# Reading a nanobody interface, mutant by mutant

The target is a transglycosylase SLT domain-containing protein from Rhodospirillaceae bacterium TMED167.

Target sequence: MAPDARQLRELVIKPALSEIELWSPAAEELVLGTAIIESRLSFIKQLGRGPALGLWQIEPDTHRDVYQNFLEYREGLYDQVMSLSAPGQTFEENLTSNMQYGAAICRLC

Starting nanobody, numbered sequentially rather than by an antibody scheme: QVQLQESGGGLVQPGGSLRLSCAASGTIISRNLMGWYRQAPGKERELVASILTRGRPLYAESVEGRFTISRDNVKNTLYLQMNSLKPEDTAMYYCRDQFDTSWGQGTQVTVSS

The predicted pose of the binder on its target:
Amino acid sequence: MAPDARQLRELVIKPALSEIELWSPAAEELVLGTAIIESRLSFIKQLGRGPALGLWQIEPDTHRDVYQNFLEYREGLYDQVMSLSAPGQTFEENLTSNMQYGAAICRLC
Amino acid sequence: QVQLQESGGGLVQPGGSLRLSCAASGTIISRNLMGWYRQAPGKERELVASILTRGRPLYAESVEGRFTISRDNVKNTLYLQMNSLKPEDTAMYYCRDQFDTSWGQGTQVTVSS
Repeated sequence: MAPDARQLRELVIKPALSEIELWSPAAEELVLGTAIIESRLSFIKQLGRGPALGLWQIEPDTHRDVYQNFLEYREGLYDQVMSLSAPGQTFEENLTSNMQYGAAICRLC
Repeated sequence: QVQLQESGGGLVQPGGSLRLSCAASGTIISRNLMGWYRQAPGKERELVASILTRGRPLYAESVEGRFTISRDNVKNTLYLQMNSLKPEDTAMYYCRDQFDTSWGQGTQVTVSS
């Protein structure tokens, strides 16, 4: 069942971007639009092909780059992103199945 | 091919110490976001400690002040020094690049009198 775009906006994107203090109407629209374009709100991992993960289809190398070249230098923001993560899951697992985490990473791209 | 091998676990009395090691090949520990996870029977896995590529350590509240994560970049090895061990630290411990999704066998730590 594909997620409802209104529910995604209100239950996932808005709370995630607010938690990291990077919400704005424009940021919310870009993150929502990216999910619609990348996954059509209907899949979280392309079966059998491609390395991109989650509703936002973020490549693993892009994901690492967000940490290594940005988040490691912004301790407050790092902590805010970690507060959205499931602490028993790796970053790749979070990107795939944790929608609020994925929205936050998308915002930082 | 990335391979991570944990060692150093064992049986120890409360208040004791252990040092866990994680030897890595196929990856460079200092260029990746490495961490130690643990899983006790019947519980979810949890991140215990991590070290940023710049070397800054981060700890779960339950172990802060007692555990120290470190690395030896020449030996390409990650360490977890565990002091003042408590029975609640009993778990299987895993070393991981935080971007990996596979888990090795881990090393068992048992704290009991």

Every structure and effect on binding here is a computed estimate, presumably reasonable but never measured.

## CDR3 and CDR2

The binder's Asp97 forms a salt bridge with target Arg64, while its Phe99 nestles against target His63, Arg64, Tyr67 and Phe91. Would a mutant with p.Asp97Gln and p.Phe99Gln bind better or worse than the starting design?

It is predicted to bind far worse and is dropped. No reliable binding arrangement emerges. Losing the charge pair, the aromatic ring or both could be responsible.

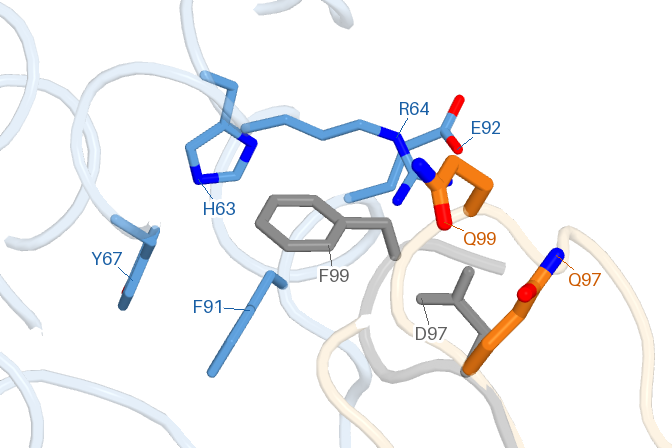
Substitutions p.Asp97Gln and p.Phe99Gln overlaid on the earlier pose, with old side chains gray, new ones orange, and target residues including Arg64, Tyr67 and Phe91 blue. Each close-up shows one of several predicted models, with close polar atoms joined by dashes; only those that persist from model to model count as bonds in the text.

In CDR2, Leu52 rests against target Glu72 and Tyr78. Might p.Leu52Asn bind more poorly?

No, it is expected to bind better and becomes the best design so far. Asn52 keeps only the Glu72 contact, but binder Leu33 gains target Gln68 and Tyr78, and binder Arg54 reaches Glu72. A polar amide may be a better neighbor for that acidic side chain.

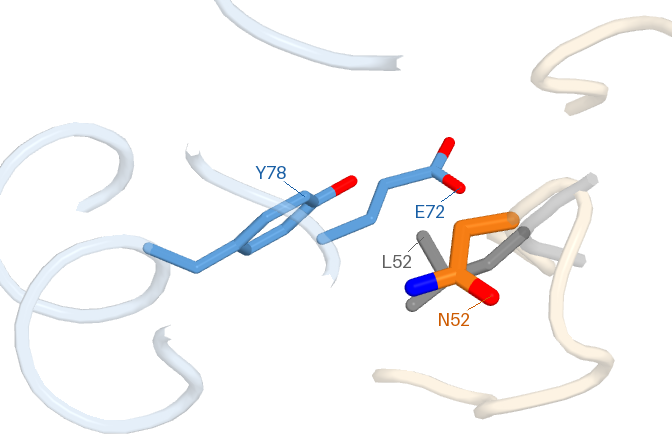
Substitution p.Leu52Asn beside target Glu72 and Tyr78.

In CDR3, Gln98 lies against target Phe91, their backbones hydrogen-bonded, and Thr101 touches target Glu92. Is p.Gln98Met with p.Thr101Pro better, worse or the same?

The prediction is better, and both are carried forward. Met98 still meets Phe91 without the hydrogen bond, and Pro101 only grazes Glu92. Binder Asn52 and Leu58 pick up target Tyr78 and Met82, respectively, while binder Leu33 loses its recent gains. Methionine may suit the aromatic surface, and proline may stiffen the loop.

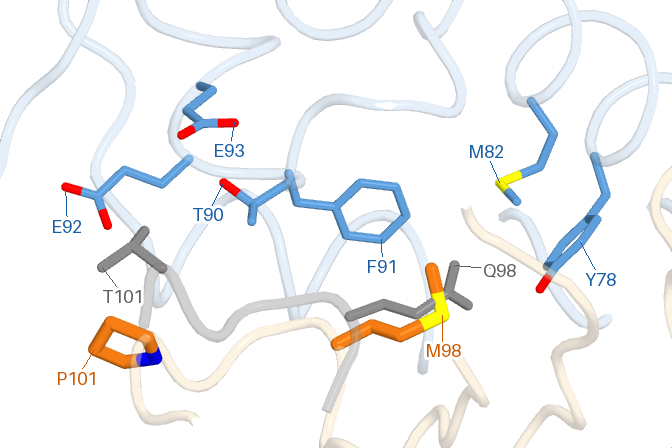
Substitutions p.Gln98Met and p.Thr101Pro near target Thr90, Phe91 and Glu92.

Leu58 in CDR2 now touches target Met82, and the binder's Phe99 still sits among target His63, Arg64, Tyr67 and Phe91. Should p.Leu58Arg with p.Phe99Tyr be avoided?

No, the pair boosts predicted binding and gives the best design so far. Arg58 lies along target Tyr78 and Met82 and forms a salt bridge with Asp79. Tyr99 contacts target Arg64, Gln68 and Phe91. Binder Arg54 gains a hydrogen bond to the backbone of target Glu72, although binder Asp97 loses its salt bridge. Arginine's hydrocarbon stem and charged tip seem suited to a greasy patch beside an acid, but either substitution could drive the gain.

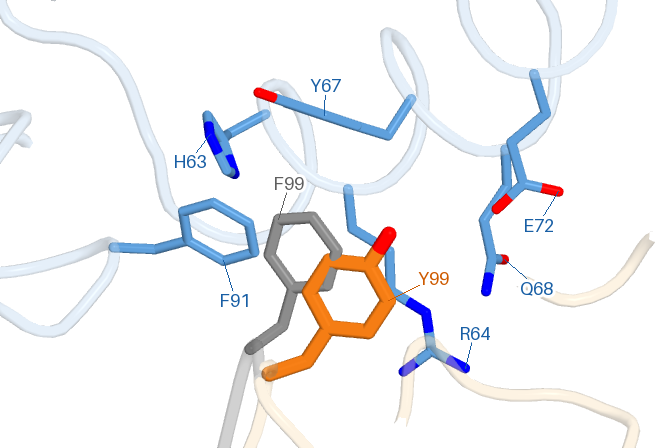
Substitution p.Phe99Tyr among target Arg64, Tyr67, Gln68 and Phe91.

## The surface from target Arg64 to Glu92

Asn32 in CDR1 hydrogen-bonds to target Arg64, whereas the binder's Pro101 has no consistent partner. Are p.Asn32Thr and p.Pro101Thr tolerated together without loss of affinity?

Yes, modelled affinity is about unchanged, though neither is kept. Thr32 merely brushes target Arg64 and Gln68, and Thr101 meets target Glu92. The backbone of binder Arg31 now bonds to Arg64, perhaps compensating for the lost asparagine bond.

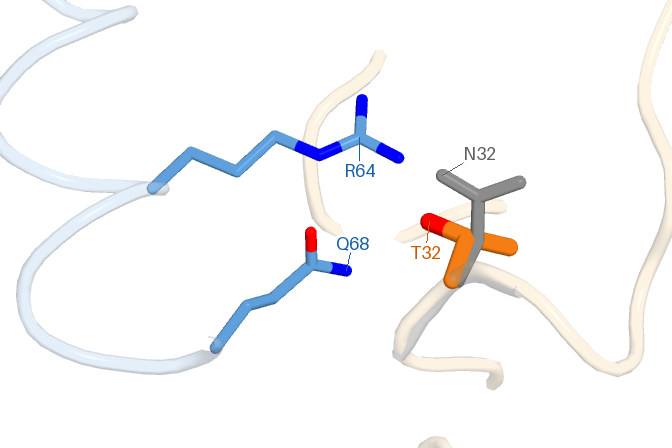
Substitution p.Asn32Thr beside target Arg64 and Gln68.

Arg56 in CDR2 forms salt bridges with target Glu75 and Asp79, and Tyr99 in CDR3 touches target Arg64, Gln68 and Phe91. Do p.Arg56Lys and p.Tyr99Trp make a better binder?

No, they are predicted to make a worse one. Lys56 pairs with Glu75 alone. Trp99 adds target His63 and Tyr67 and a hydrogen bond to Gln68, so added contacts need not mean improvement. Lysine may span the acids less well than arginine, or the larger ring may shift the binder, whose framework Leu47 loses its packing against target Pro87.

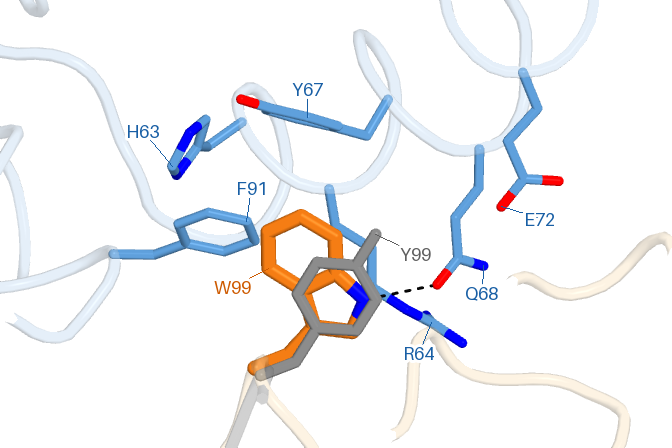
Substitution p.Tyr99Trp among target His63, Arg64, Tyr67, Gln68 and Phe91.

The binder's Leu33, in CDR1, and Tyr99 both lean on target Phe91, with Tyr99 also meeting Arg64 and Gln68. If you ordered p.Leu33Phe with p.Tyr99Gln, should you expect better or worse binding?

Expect much worse, with no dependable model of the complex. Both mutants with glutamine at position 99 fare badly, suggesting that a ring matters there, although each carries another substitution that could be to blame.

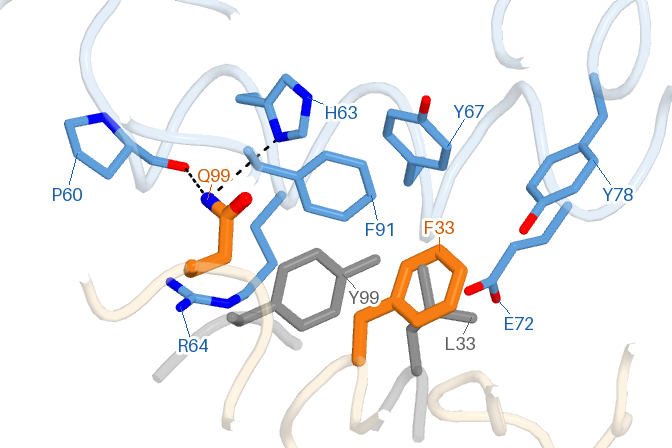
Substitutions p.Leu33Phe and p.Tyr99Gln near target Arg64, Tyr67, Tyr78 and Phe91.

Arg31 in CDR1 bonds through its backbone to target Gln68, while the binder's Arg58 engages target Tyr78, Asp79 and Met82. Might p.Arg31Asp with p.Arg58Trp weaken binding?

Yes, poorer binding is expected. Asp31 preserves the backbone bond, but Trp58 only skims Asp79, giving up both the salt bridge and the packing. The contacts point to position 58 as the likelier cause.

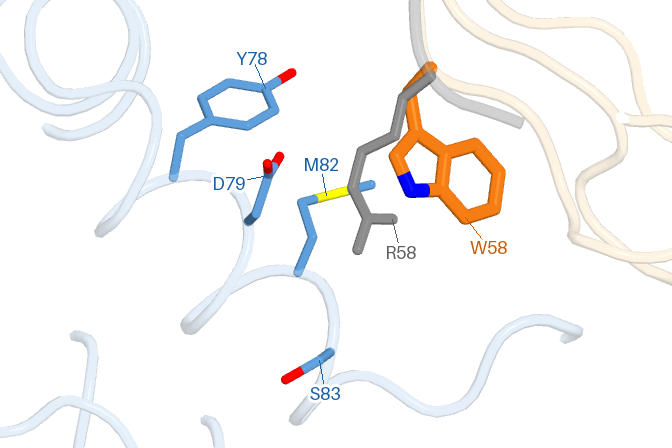
Substitution p.Arg58Trp beside target Tyr78, Asp79 and Met82.

Arg54 in CDR2 lies against target Glu72 and Tyr73 and bonds to the Glu72 backbone. The binder's Tyr99 meets target Arg64, Gln68 and Phe91. How does p.Arg54Leu with p.Tyr99Phe compare with the best design so far?

Computed binding is worse. Leu54 keeps the packing but not the hydrogen bond, and Phe99 trades Gln68 for target His63 and Tyr67. Binder Asp97 regains its salt bridge, yet binder Leu47 parts from target Pro87 and binder Arg56 from target Asp79. Removing either polar tip could plausibly alter how the binder sits.

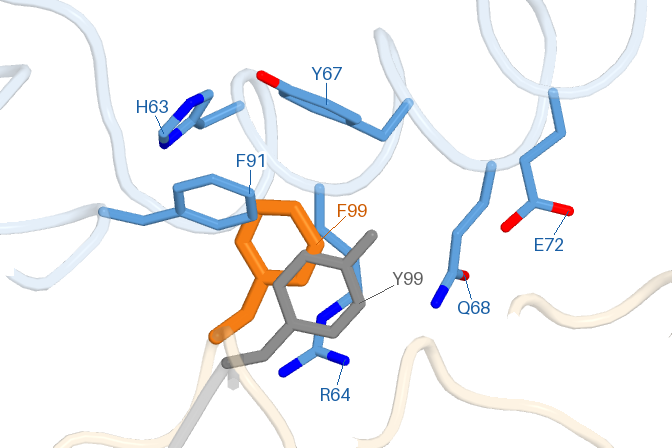
Substitution p.Tyr99Phe among target His63, Arg64, Tyr67, Gln68 and Phe91.

The binder's Leu33 touches target Phe91. Should p.Leu33Ile be avoided?

Yes, predicted binding drops. Ile33 keeps Phe91 and adds target Tyr67, while binder Tyr99 loses target Gln68. Branching nearer the backbone may disturb the fit, though the contacts offer no clear explanation.

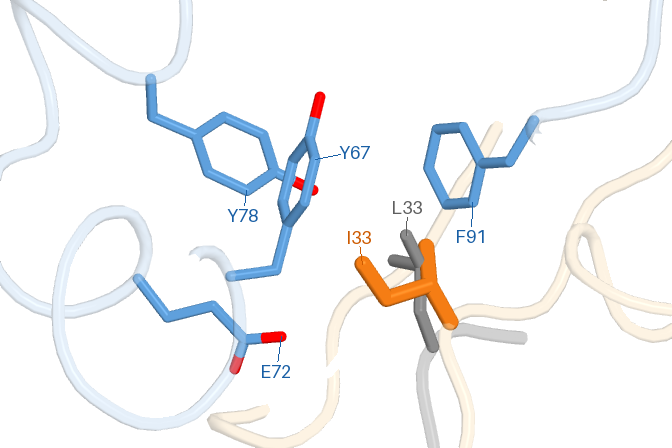
Substitution p.Leu33Ile near target Tyr67, Tyr78 and Phe91.

## The loops facing target Gln68, Glu72 and Glu92

Thr53 in CDR2 sits against target Glu72 and hydrogen-bonds to it through both backbone and side chain. The binder's Arg31 has its backbone bond to target Gln68. Can p.Arg31Leu and p.Thr53Tyr be made without losing affinity?

No, predicted affinity falls sharply, and the binder cannot be placed with confidence. A bulky ring may not fit where threonine's hydroxyl meets Glu72, although this pair does not separate the two effects.

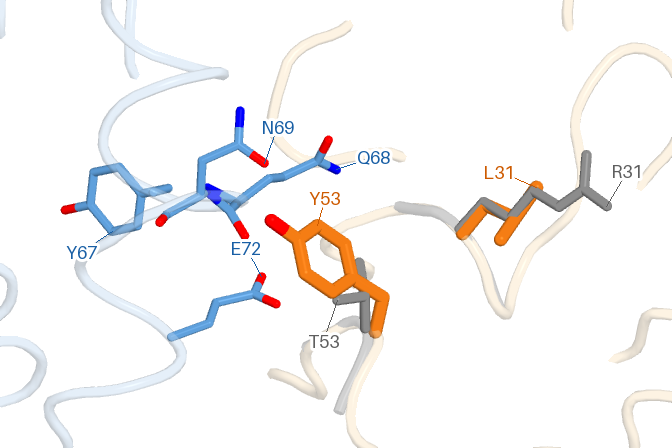
Substitutions p.Arg31Leu and p.Thr53Tyr overlaid on the earlier pose, near target Gln68 and Glu72.

Pro101 in CDR3 makes no lasting contact with the target. Does p.Pro101Thr alone improve the binder?

No, modelled binding is worse. Thr101 reaches target Glu92, but binder Leu47 and Tyr99 lose their packing against target Pro87 and Gln68, respectively. Proline may help indirectly by shaping the loop. Its benefit seems to depend on context, since the same reversal is about neutral alongside p.Asn32Thr.

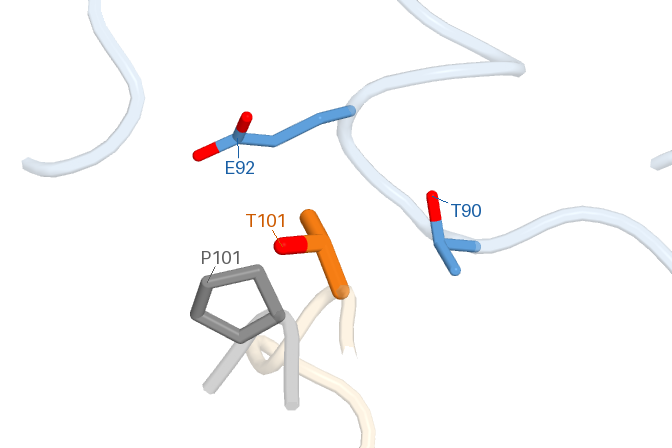
Substitution p.Pro101Thr beside target Thr90 and Glu92.

The binder's Arg31 makes a backbone hydrogen bond to target Gln68. Would p.Arg31Asp by itself bind better or worse?

Neither: it is predicted to be about the same and is not adopted. The bond survives the charge reversal, presumably because it needs no particular side chain. This strengthens the case against Trp58 in the earlier pair.

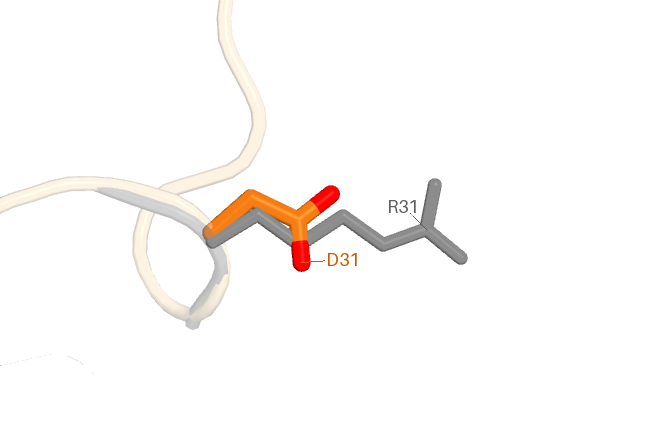
Substitution p.Arg31Asp, with no target residue close enough to draw.

The binder's Arg31 and Thr53 hydrogen-bond to target Gln68 and Glu72, respectively. Might p.Arg31Asp with p.Thr53His bind more poorly?

Yes, far poorer binding is expected, and no trustworthy arrangement is found. Because p.Arg31Asp alone is neutral, histidine is the probable cause. Its ring may be unable to reproduce threonine's close fit to Glu72.

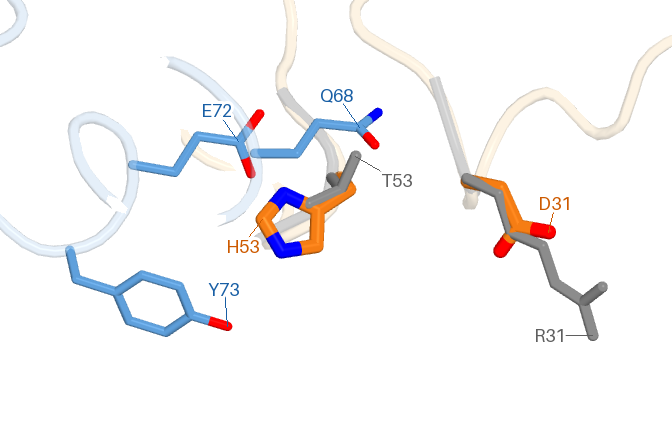
Substitutions p.Arg31Asp and p.Thr53His overlaid on the earlier pose, near target Gln68, Glu72 and Tyr73.

The binder's Thr53 holds target Glu72 with its hydroxyl and backbone. Is p.Thr53Asn better, worse or the same?

It is far worse in the prediction. Asn53 scarcely reaches Glu72 and loses the hydrogen bonds, and a new bond from binder Asn52 to that glutamate does not rescue it. Polarity alone appears insufficient, and the hydroxyl's exact placement probably matters.

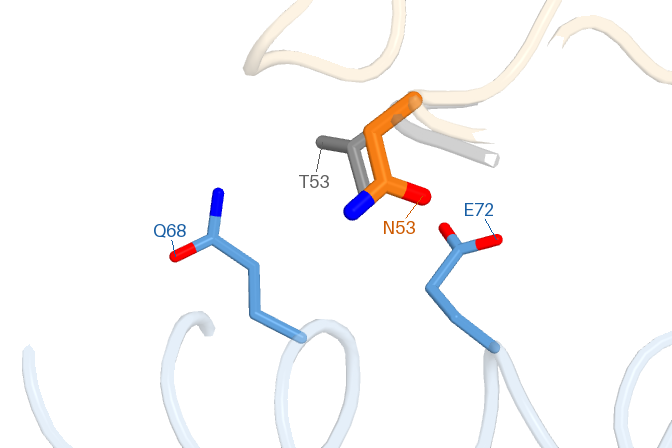
Substitution p.Thr53Asn beside target Gln68 and Glu72.

With binder Arg31 bonded to target Gln68 and binder Thr53 to target Glu72, should p.Arg31Pro with p.Thr53Ile be avoided?

Yes, computed binding drops steeply, leaving the contacts uncertain. Isoleucine branches like threonine but lacks its hydroxyl, which fits the other results at position 53. Proline could also distort the CDR1 backbone.

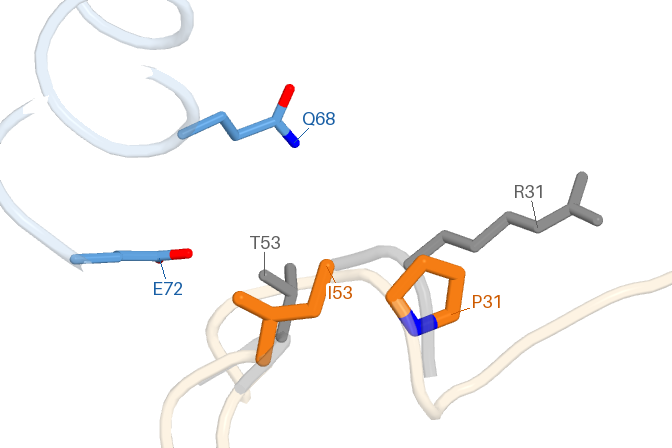
Substitutions p.Arg31Pro and p.Thr53Ile near target Gln68 and Glu72.

## Along CDR1

The binder's Asn32 bonds to target Arg64, and its Leu33 rests on target Phe91. Is affinity preserved with p.Asn32Tyr and p.Leu33Phe?

No, a large loss is predicted, with no convincing bound structure. Adjacent rings may crowd the interface. Both mutants containing Phe33 fare badly, but neither isolates it.

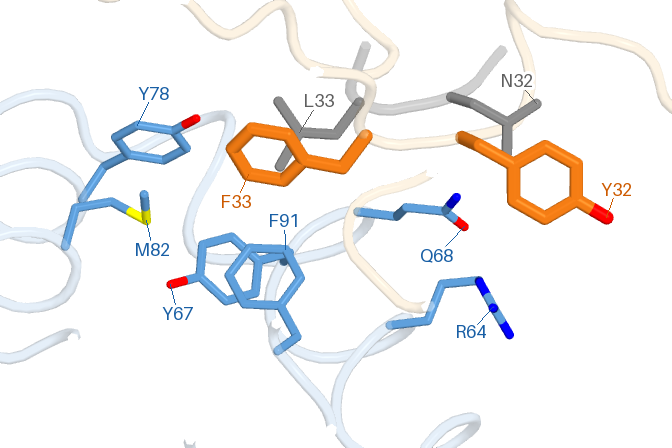
Substitutions p.Asn32Tyr and p.Leu33Phe near target Arg64, Tyr67, Tyr78 and Phe91.

The binder's Arg31 meets target Gln68 through a backbone hydrogen bond. Does p.Arg31Ser make a better binder?

No, predicted binding is much the same, so arginine stays. Ser31 keeps the bond, again suggesting that the side chain contributes little.

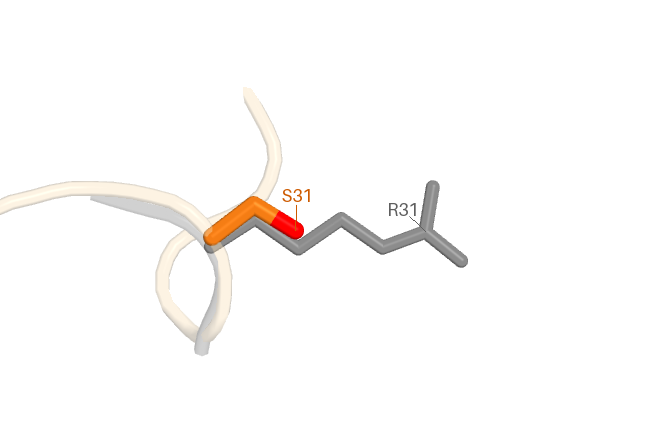
Substitution p.Arg31Ser, with no target residue near enough to show.

## The whole interface

The best design overall carries p.Leu52Asn, p.Leu58Arg, p.Gln98Met, p.Phe99Tyr and p.Thr101Pro. It is predicted to bind far better than the starting nanobody, with moderate confidence in the modelled interface.

Its sequence: QVQLQESGGGLVQPGGSLRLSCAASGTIISRNLMGWYRQAPGKERELVASINTRGRPRYAESVEGRFTISRDNVKNTLYLQMNSLKPEDTAMYYCRDMYDPSWGQGTQVTVSS

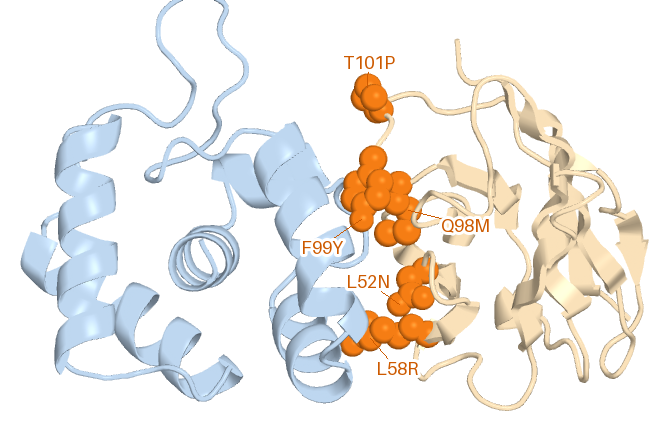
The final complex, with the target pale blue, the binder pale orange and the side chains that differ from the start as orange spheres.

The predictions favor a polar, positively charged CDR2 against the target's acidic Glu72, Glu75 and Asp79. Binder Thr53 is the clearest requirement, as every mutant that replaces it fares far worse, and asparagine beats leucine next door at 52. Arginines at binder positions 54, 56 and 58 combine packing with hydrogen bonds or salt bridges, with the firmest evidence at 58.

Around target Phe91, the predictions favor the binder's hydrophobic Leu33 and Met98 and aromatic Tyr99, though the last two are never tested singly. Pro101 seems to support them indirectly. Binder Asn32 supplies a hydrogen bond to target Arg64, while position 31 works through its backbone and accepts aspartate or serine.

The predictions argue against replacing Thr53 or placing isoleucine at 33 or tryptophan at 58. On the less certain evidence of paired substitutions, they also discourage glutamine at 99 and bulky rings at 32 and 33.